Side chains at the interface of a minibinder and a bacterial monooxygenase

A glycine sat in the middle of the site, on a helix leading into a proline-bearing loop. With no side chain to cover it, its backbone lay open to a partner. It belonged to our target, a bacterial antibiotic biosynthesis monooxygenase, against which variants of a 67-residue minibinder were compared. All the structures and outcomes here were computed predictions, and real binding may differ.

The target sequence was: MPEPLLTVVAELNAAPGKESELRDALLALIAPTRVEDGCVQYDLHESTDTPGQFVFYENWTSRDHLDRHLASPHLEAVKPRFGELLAAPPRILTYTRIG

The starting binder was: SEPSPQELAEEFFRIFKKAVEKASPEEKERLERIAADFFRGYFISGKVPEEELEELREFAEALKKAQ

Here is the predicted structure of the unmutated complex.
């Protein structure tokens, strides 16, 4: 039986002066993530009003696939840089589509 | 009352940014490992990984005392 998709909205905002470096680091996650098992959608968005504010809009076939992604080598490689690149902790929210 | 998960995550960031500014290469490697573990737990659960926050507090205090 297919499981319902798990939707993730992740907000990441660059520290002052780190906007381009964060953007490049986040863009680099896209190709390796999209080939992971269970990745249905993985799209990066930048705020139209405030450059350096980003949102990932994601859909995964299961929570287990999301958990494996969060431990993936490409994401693990960038996590140590988040303390310097981000202005504040990311906000990560999950949803189930109901419409 | 207890701080929210967001407030605890903000504390982590404040301590981390201060500590990394003066860390040696070996100390920075440990700080980055603590951050990676923190974000692994934070991303998965949305809750603050309290053990990693406490580890950061203790390590940052040790770095201050060594200076």
């Amino acid at each position: 039986m297919p499981e319902p998709l798990l939707t993730v909205v992740a907000e990441l905002n660059a520290a002052p002066g780190k906007e381009s470096e964060l953007r490049d680091a986040l863009l680099a996650l896209i190709a390796p993530t999209r080939v992971e098992d269970g990745c249905v959608q993985y799209d990066l968005h930048e705020s139209t009003d405030t450059p350096g504010q980003f949102v990932f809009y994601e859909n995964w076939t299961s929570r287990d696939h999301l958990d494996r992604h969060l431990a993936s080598p490409h994401l693990e490689a960038v996590k140590p840089r988040f303390g310097e690149l981000l202005a504040a902790p990311p906000r990560i929210l999950t949803y189930t589509r109901i419409g | 009352s207890e701080p929210s998960p967001q407030e605890l995550a903000e504390e982590f960031f404040r301590i981390f940014k201060k500590a990394v500014e003066k860390a040696s290469p070996e100390e920075k490697e440990r700080l980055e490992r603590i951050a990676a573990d923190f974000f692994r737990g934070y991303f998965i659960s949305g809750k603050v990984p309290e053990e990693e926050l406490e580890e950061l507090r203790e390590f940052a205090e040790a770095l201050k005392k060594a200076q």

The binder presented two helices. On the first, Ala9, Glu10, Phe13, Phe16, Lys17 and Val20 followed the target from Gly83 to Pro89. On the second, Phe39 and Phe43 covered a hydrophobic patch around the target's Phe82 and Pro90, while charged side chains faced its Glu76 and Glu84. Each round was built on the best design so far, which I will call the baseline.

Round one paired Ala36Gln, on the second helix, with Ser45Gln, in the loop beyond it. The variant was predicted to associate with the target more readily than the baseline. Ala36 had simply rested on the target's Pro80, whereas glutamine also reached Lys79 and hydrogen-bonded to the side chain and backbone of Glu76. Ser45 had lacked a steady partner, and Gln45 found a hydrogen bond to the target's Arg63. Longer polar side chains plausibly bridged these gaps, though neither edit was tested alone. Both were carried forward.

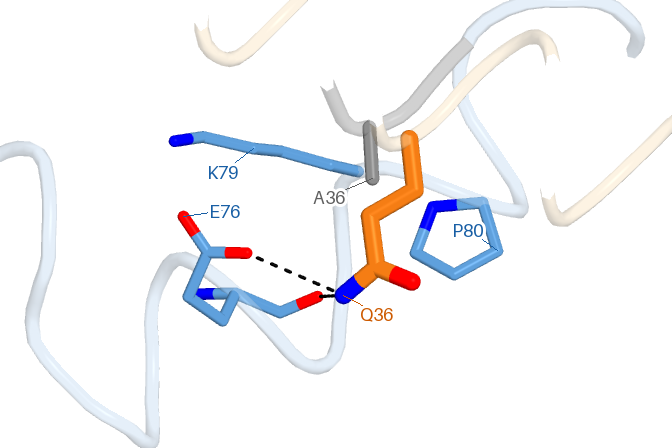
Ala36Gln, with the old side chain in gray, the new one in orange and the target's Glu76, Lys79 and Pro80 in blue. Each close-up shows one of several predicted models, with close polar atoms joined by dashes; the description keeps to bonds found in a majority of the models.

Round two combined Phe13Val, on the first helix, with Gln45Tyr. There was reason to expect much weaker binding. Phe13 had lain along the target's loop from Leu86 to Pro89, and Gln45 had bonded to its Arg63, but this variant could not be placed with confidence. Valine may have been too short to cover the loop, or tyrosine a poor substitute for the amide. The baseline stood.

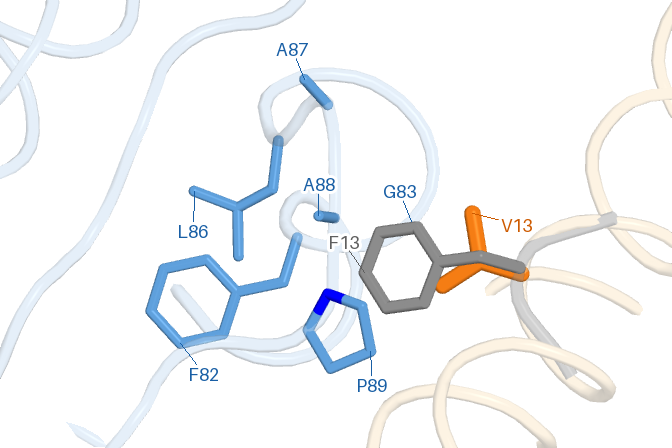
Phe13Val, overlaid on the baseline pose, beside the target's Leu86 to Pro89.

Round three made one edit on the second helix, Glu32Arg, and predicted recognition of the target was better. Glu32 had touched the target's Pro80 while holding a negative charge close to its Glu84. Arginine kept the proline contact and replaced that repulsion with a salt bridge. The binder's Lys28 lost its own bridge to Glu84, and Gln45 let go of the target's Arg63, but the charge reversal apparently outweighed both. Arg32 joined the baseline.

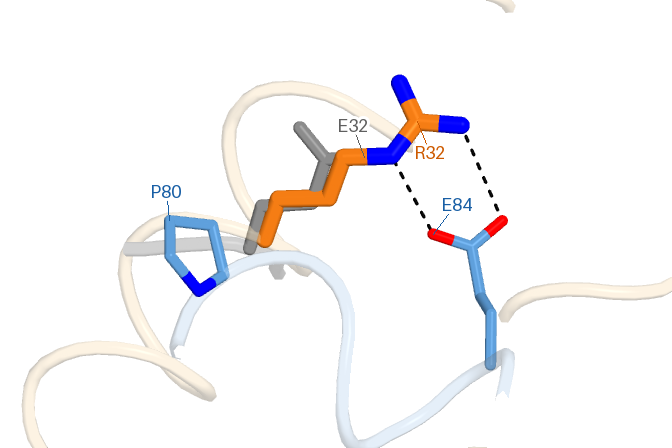
Glu32Arg beside the target's Pro80 and Glu84.

Round four brought Phe13Tyr, Ala35Met and Arg40Tyr together. This variant was expected to bind far worse, and was set aside. No reliable arrangement emerged. The edits added a hydroxyl to the ring lying on the target's nonpolar loop, enlarged a second-helix alanine that only grazed the target, and removed Arg40's salt bridge to the target's Glu76. Any of these could have contributed.

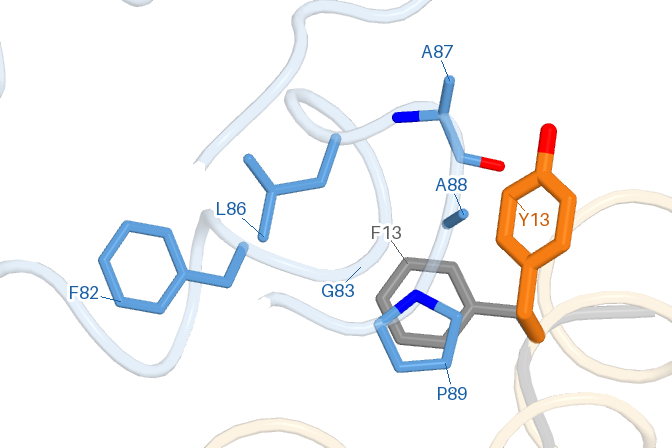
Phe13Tyr, overlaid on the baseline pose, with the target's Gly83 and Leu86 to Pro89.

Round five tried Arg32Gln with Phe39Arg. The computed verdict was a large loss, so neither was kept. Arg32 had paired with the target's Glu84, and Phe39 had nestled against its Lys79, Phe82 and Pro90. The variant's position was uncertain, but it seems likely that giving up a salt bridge while bringing charge into a hydrophobic patch was costly.

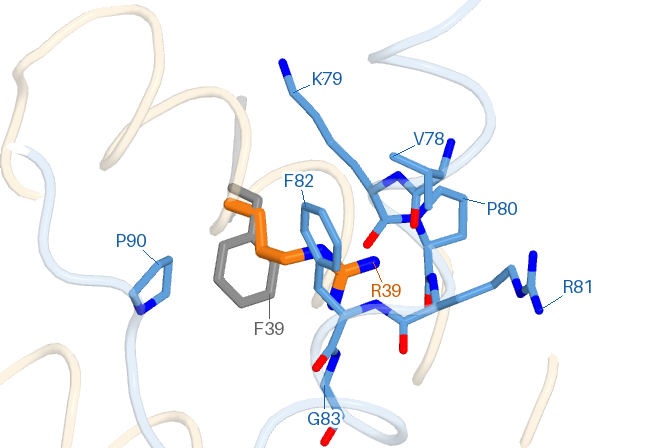
Phe39Arg, overlaid on the baseline pose, near the target's Lys79, Phe82 and Pro90.

Round six introduced Phe13Met, Gln36Ala and Phe43Leu. Swapped into the baseline, they boosted predicted binding. Met13 kept the target's Leu86, Ala88 and Pro89, and exchanged Ala87 for Gly83. Ala36 gave up the hydrogen bonds to the target's Glu76 but stayed against Lys79 and Pro80, and the binder's Arg40 now leaned on Glu76 as well as pairing with its charge. Leu43 held the target's Pro90 and Ile92 while losing Leu70, Lys79 and Phe82.

Notice that the design improved while shedding contacts, so contacts alone did not explain it. Smaller or more flexible side chains may have let the helices settle more comfortably, but no single edit could take the credit. All three went forward.

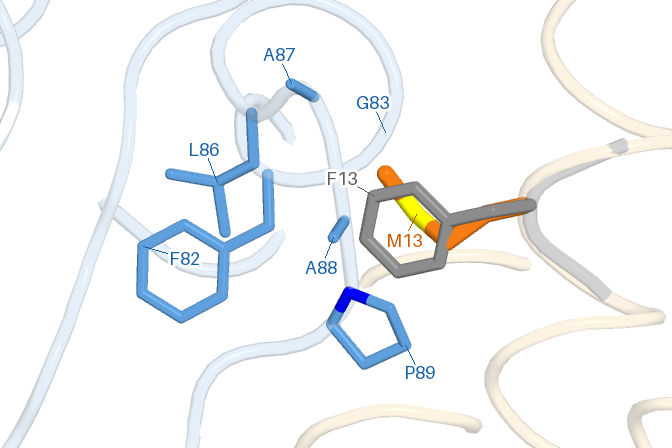
Phe13Met with the target's Gly83, Leu86, Ala88 and Pro89.

Round seven was Phe16Asn alone, on the first helix. The variant was predicted to associate far less readily than the baseline, and was dropped. Phe16 had covered the target's Gly83 and Glu84, and with asparagine no convincing complex formed. A broad ring can lie against the backbone that a glycine exposes, a role that a small polar amide presumably could not fill.

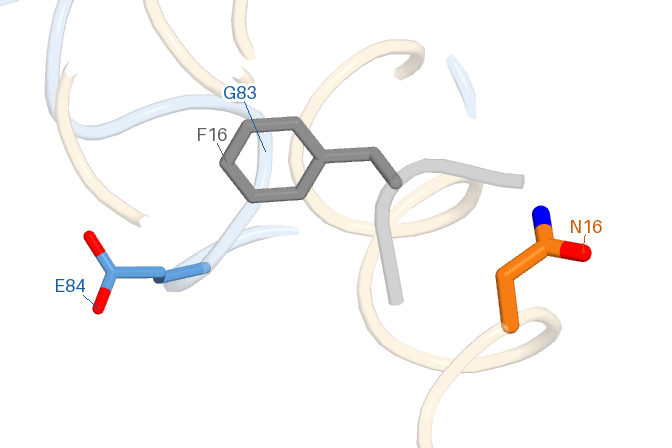
Phe16Asn, overlaid on the baseline pose, beside the target's Gly83 and Glu84.

Round eight combined Arg32Glu, Ala36Lys and Leu43Phe. Much weaker binding was to be expected. Glu32 again faced the like charge of the target's Glu84, with the salt bridge and the Pro80 contact gone, and the binder's Phe16 also lost touch with Glu84. Lys36 met the target's Glu76 and Pro80, where alanine had met Lys79 and Pro80. Phe43 regained the target's Leu70, Lys79 and Phe82, yet that did not rescue the variant. Repulsion at position 32 would fit round three, although the other edits may have contributed. The baseline was retained.

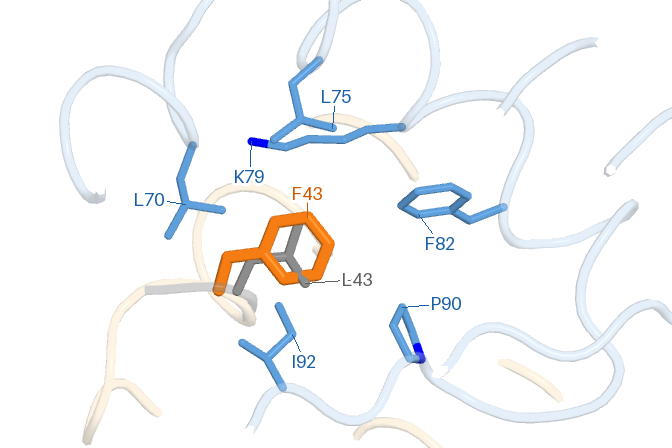
Leu43Phe among the target's Leu70, Lys79, Phe82, Pro90 and Ile92.

Round nine paired Phe16Leu with Gln45Val. Modelled recognition was far poorer, and both were discarded. The binder had no dependable placement. Leucine kept position 16 hydrophobic but lacked the flat ring that had covered the target's Gly83 and Glu84, and valine's side chain could not hydrogen-bond to its Arg63. Either loss might have mattered.

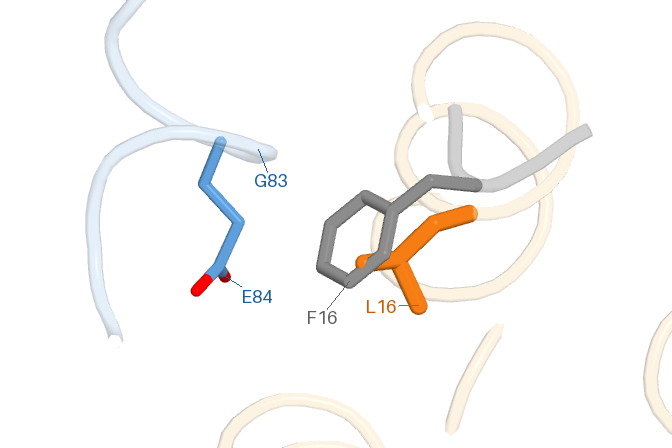
Phe16Leu, overlaid on the baseline pose, beside the target's Gly83 and Glu84.

Round ten tried Arg40Ser with Leu43Asp. By prediction, this variant bound far worse, and it was not kept. Its position was unresolved, so the old contacts were our only guide. Serine could not replace the salt bridge to the target's Glu76, and aspartate would have put a charge against its nonpolar Pro90 and Ile92, where shedding water brings little in return.

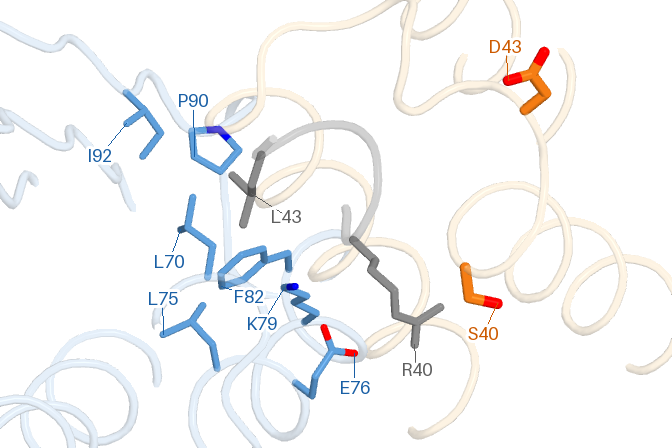
Leu43Asp and Arg40Ser, overlaid on the baseline pose, with the target's Glu76, Pro90 and Ile92.

Round eleven joined Gln6Lys, early in the first helix, to Leu43Pro. The prediction was a heavy loss, with no trustworthy complex, and the baseline stayed. Gln6 had only brushed the target's Arg91, and lysine would have brought a like charge near it. Proline, which lacks a backbone amide hydrogen, may have distorted the helix where Leu43 had met the target's Pro90 and Ile92.

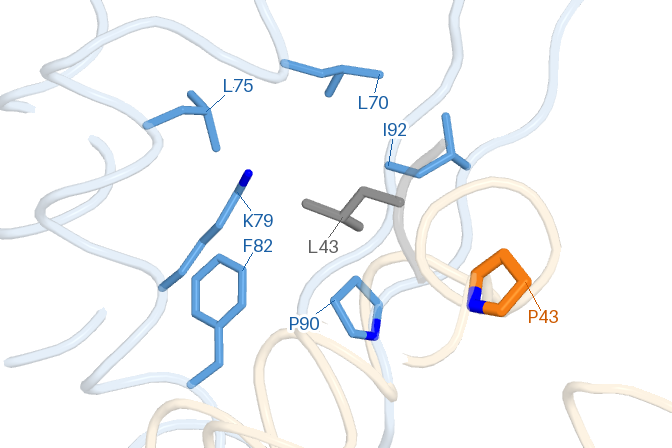
Leu43Pro, overlaid on the baseline pose, near the target's Phe82, Pro90 and Ile92.

Round twelve tested Phe39Asp by itself. The edit severely impaired predicted binding and was rejected. Without the ring against the target's Lys79, Phe82 and Pro90, the binder found no clear seat. Both charges had now fared badly here, though only aspartate was tested alone, which suggested that this patch needed hydrophobic bulk despite its lysine.

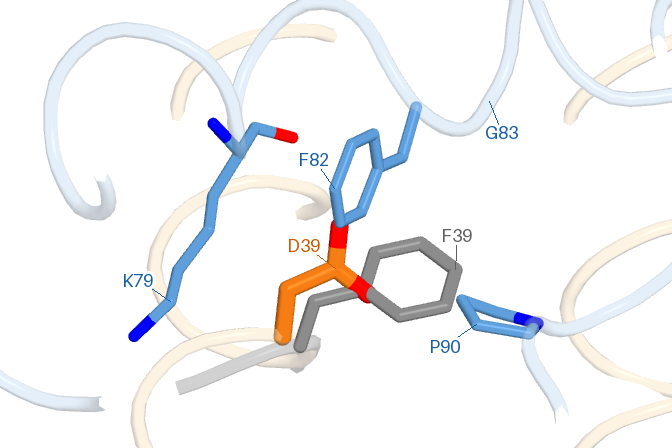
Phe39Asp, overlaid on the baseline pose, with the target's Lys79, Phe82, Gly83 and Pro90.

Round thirteen was Met13Tyr. The modelled variant associated far less readily, so methionine stayed. Met13 had fitted against the target's Gly83, Leu86, Ala88 and Pro89, whereas tyrosine left the docking uncertain. Since phenylalanine had been accommodated in earlier designs, the ring alone was an unlikely explanation. The hydroxyl may have lacked room or a hydrogen-bonding partner.

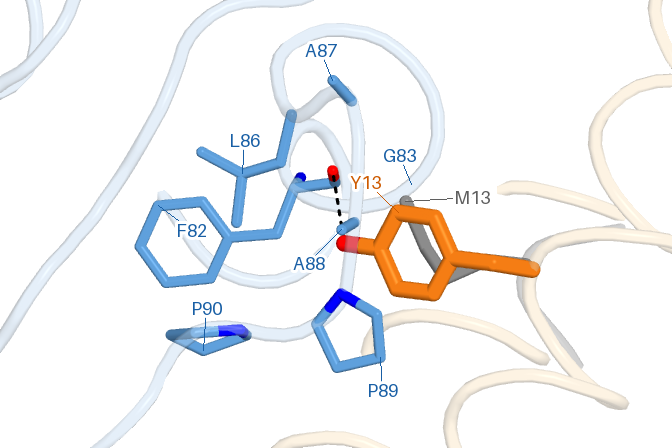
Met13Tyr with the target's Phe82, Gly83 and Leu86 to Pro90.

Round fourteen made the first-helix edit Lys17Leu. There were grounds to expect much weaker binding, and lysine was retained. Lys17 had hydrogen-bonded to the backbone of the target's Gly83 and Leu86 while touching Ala87. A lysine's amino group suits the carbonyl oxygens exposed where a helix ends. Leucine's side chain offers them nothing, which may be why the variant could not be reliably positioned.

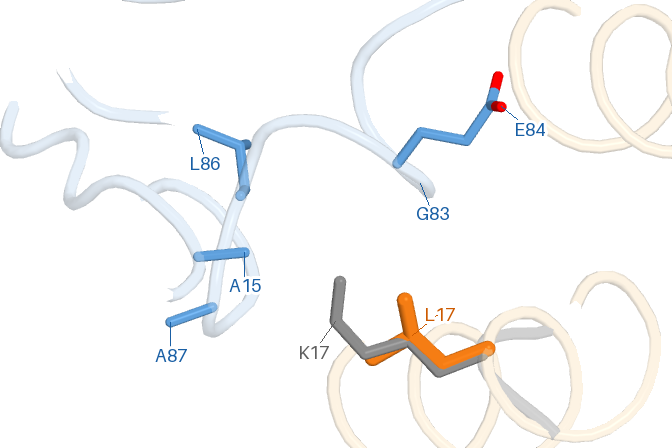
Lys17Leu, overlaid on the baseline pose, near the target's Gly83, Leu86 and Ala87.

Round fifteen reversed a charge with Arg40Glu, and computed recognition was far poorer. Arginine had lain against the target's Glu76 in a salt bridge. Glutamate touched the target's Lys79 instead and left its negative charge close to Glu76. This looked like round three in reverse, with attraction turned into repulsion. Arg40 remained.

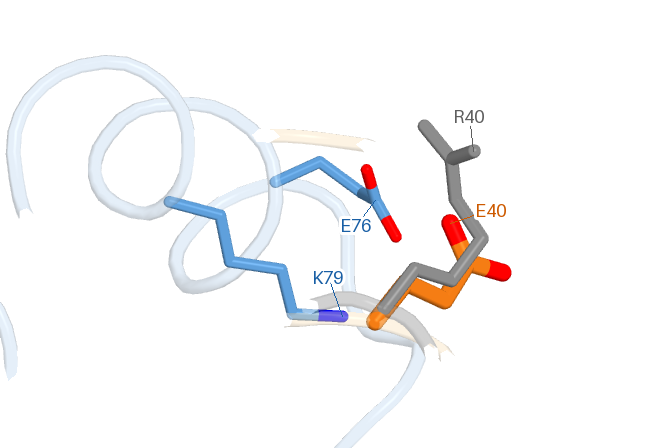
Arg40Glu beside the target's Glu76 and Lys79.

Round sixteen combined Met13Ile, Ala36Trp and Arg40Ser. The variant was expected to bind much worse, and went no further. It had no well-defined binding mode. Branched isoleucine may have fitted the target's loop poorly, tryptophan may have crowded its Lys79 and Pro80, and serine gave up the bridge to its Glu76. These effects could not be separated.

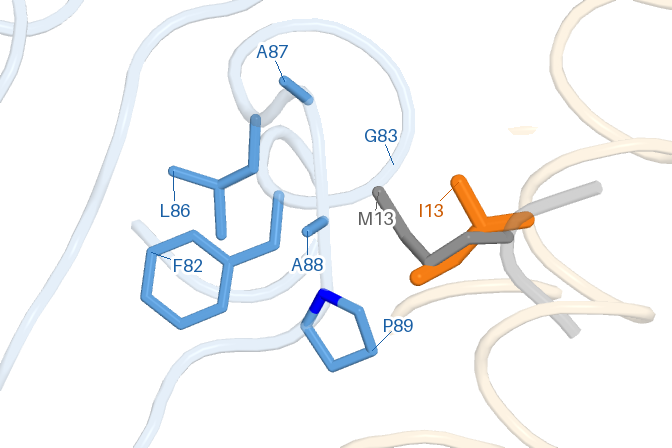
Met13Ile, overlaid on the baseline pose, with the target's Gly83 and Leu86 to Pro89.

Round seventeen paired Val20Arg with Ala35Tyr. The predicted result was a large loss, leaving the baseline unchanged. Val20 had rested on the target's Glu84, and Ala35 had scarcely reached its Lys79 and Pro80. Arginine near a glutamate might sound attractive, but no credible complex emerged. Perhaps one or both larger side chains lacked room, though the contacts did not settle it.

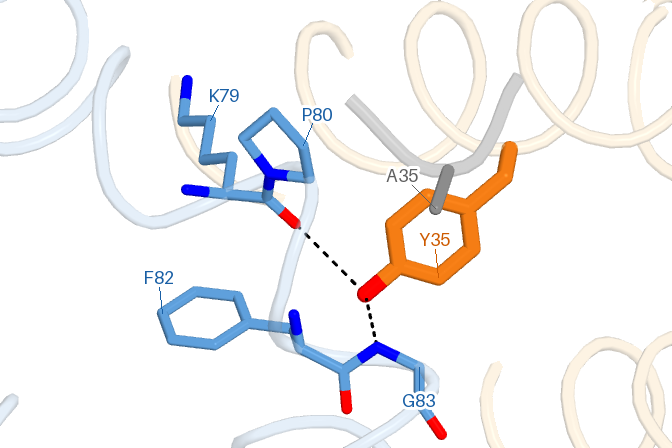
Ala35Tyr near the target's Lys79, Pro80, Phe82 and Gly83.

The best design overall was therefore the one from round six: SEPSPQELAEEFMRIFKKAVEKASPEEKERLRRIAADFFRGYLIQGKVPEEELEELREFAEALKKAQ

It differed from the start by Phe13Met, Glu32Arg, Phe43Leu and Ser45Gln, with position 36 back at alanine. It was predicted to bind far better than the starting design, through a confidently modelled interface.

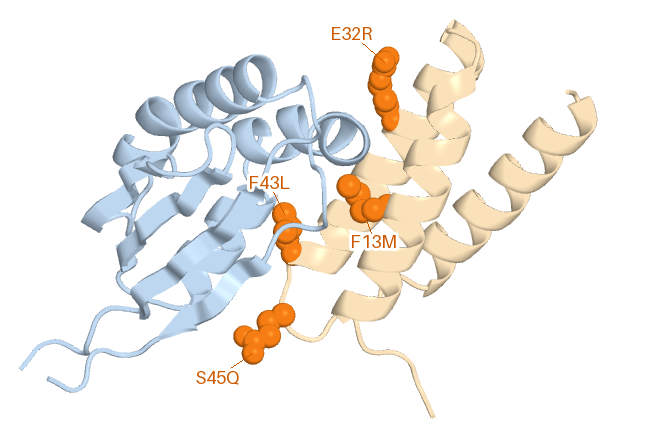
The whole final complex, with the target in pale blue, the binder in pale orange and the side chains that differ from the start as orange spheres.

So what did this target want from a binder? On the first helix, the predictions favored a nonpolar side chain such as methionine at 13 along the target's loop, phenylalanine at 16 over its Gly83, and lysine at 17 to bond with its backbone. On the second, they favored phenylalanine at 39 and a hydrophobic residue such as leucine at 43, along with arginines at 32 and 40 facing the target's Glu84 and Glu76. Single edits supported the choices at 13, 16, 17, 32, 39 and 40. The case for leucine at 43, glutamine at 45 and compact residues at 20, 35 and 36 rested on combined edits and was less certain.

The predictions argued against acidic side chains opposite the target's glutamates, polar or charged replacements in the hydrophobic contacts, tyrosine at 13 and, more tentatively, proline at 43. Above all, they favored a well-fitted nonpolar surface bordered by complementary charges.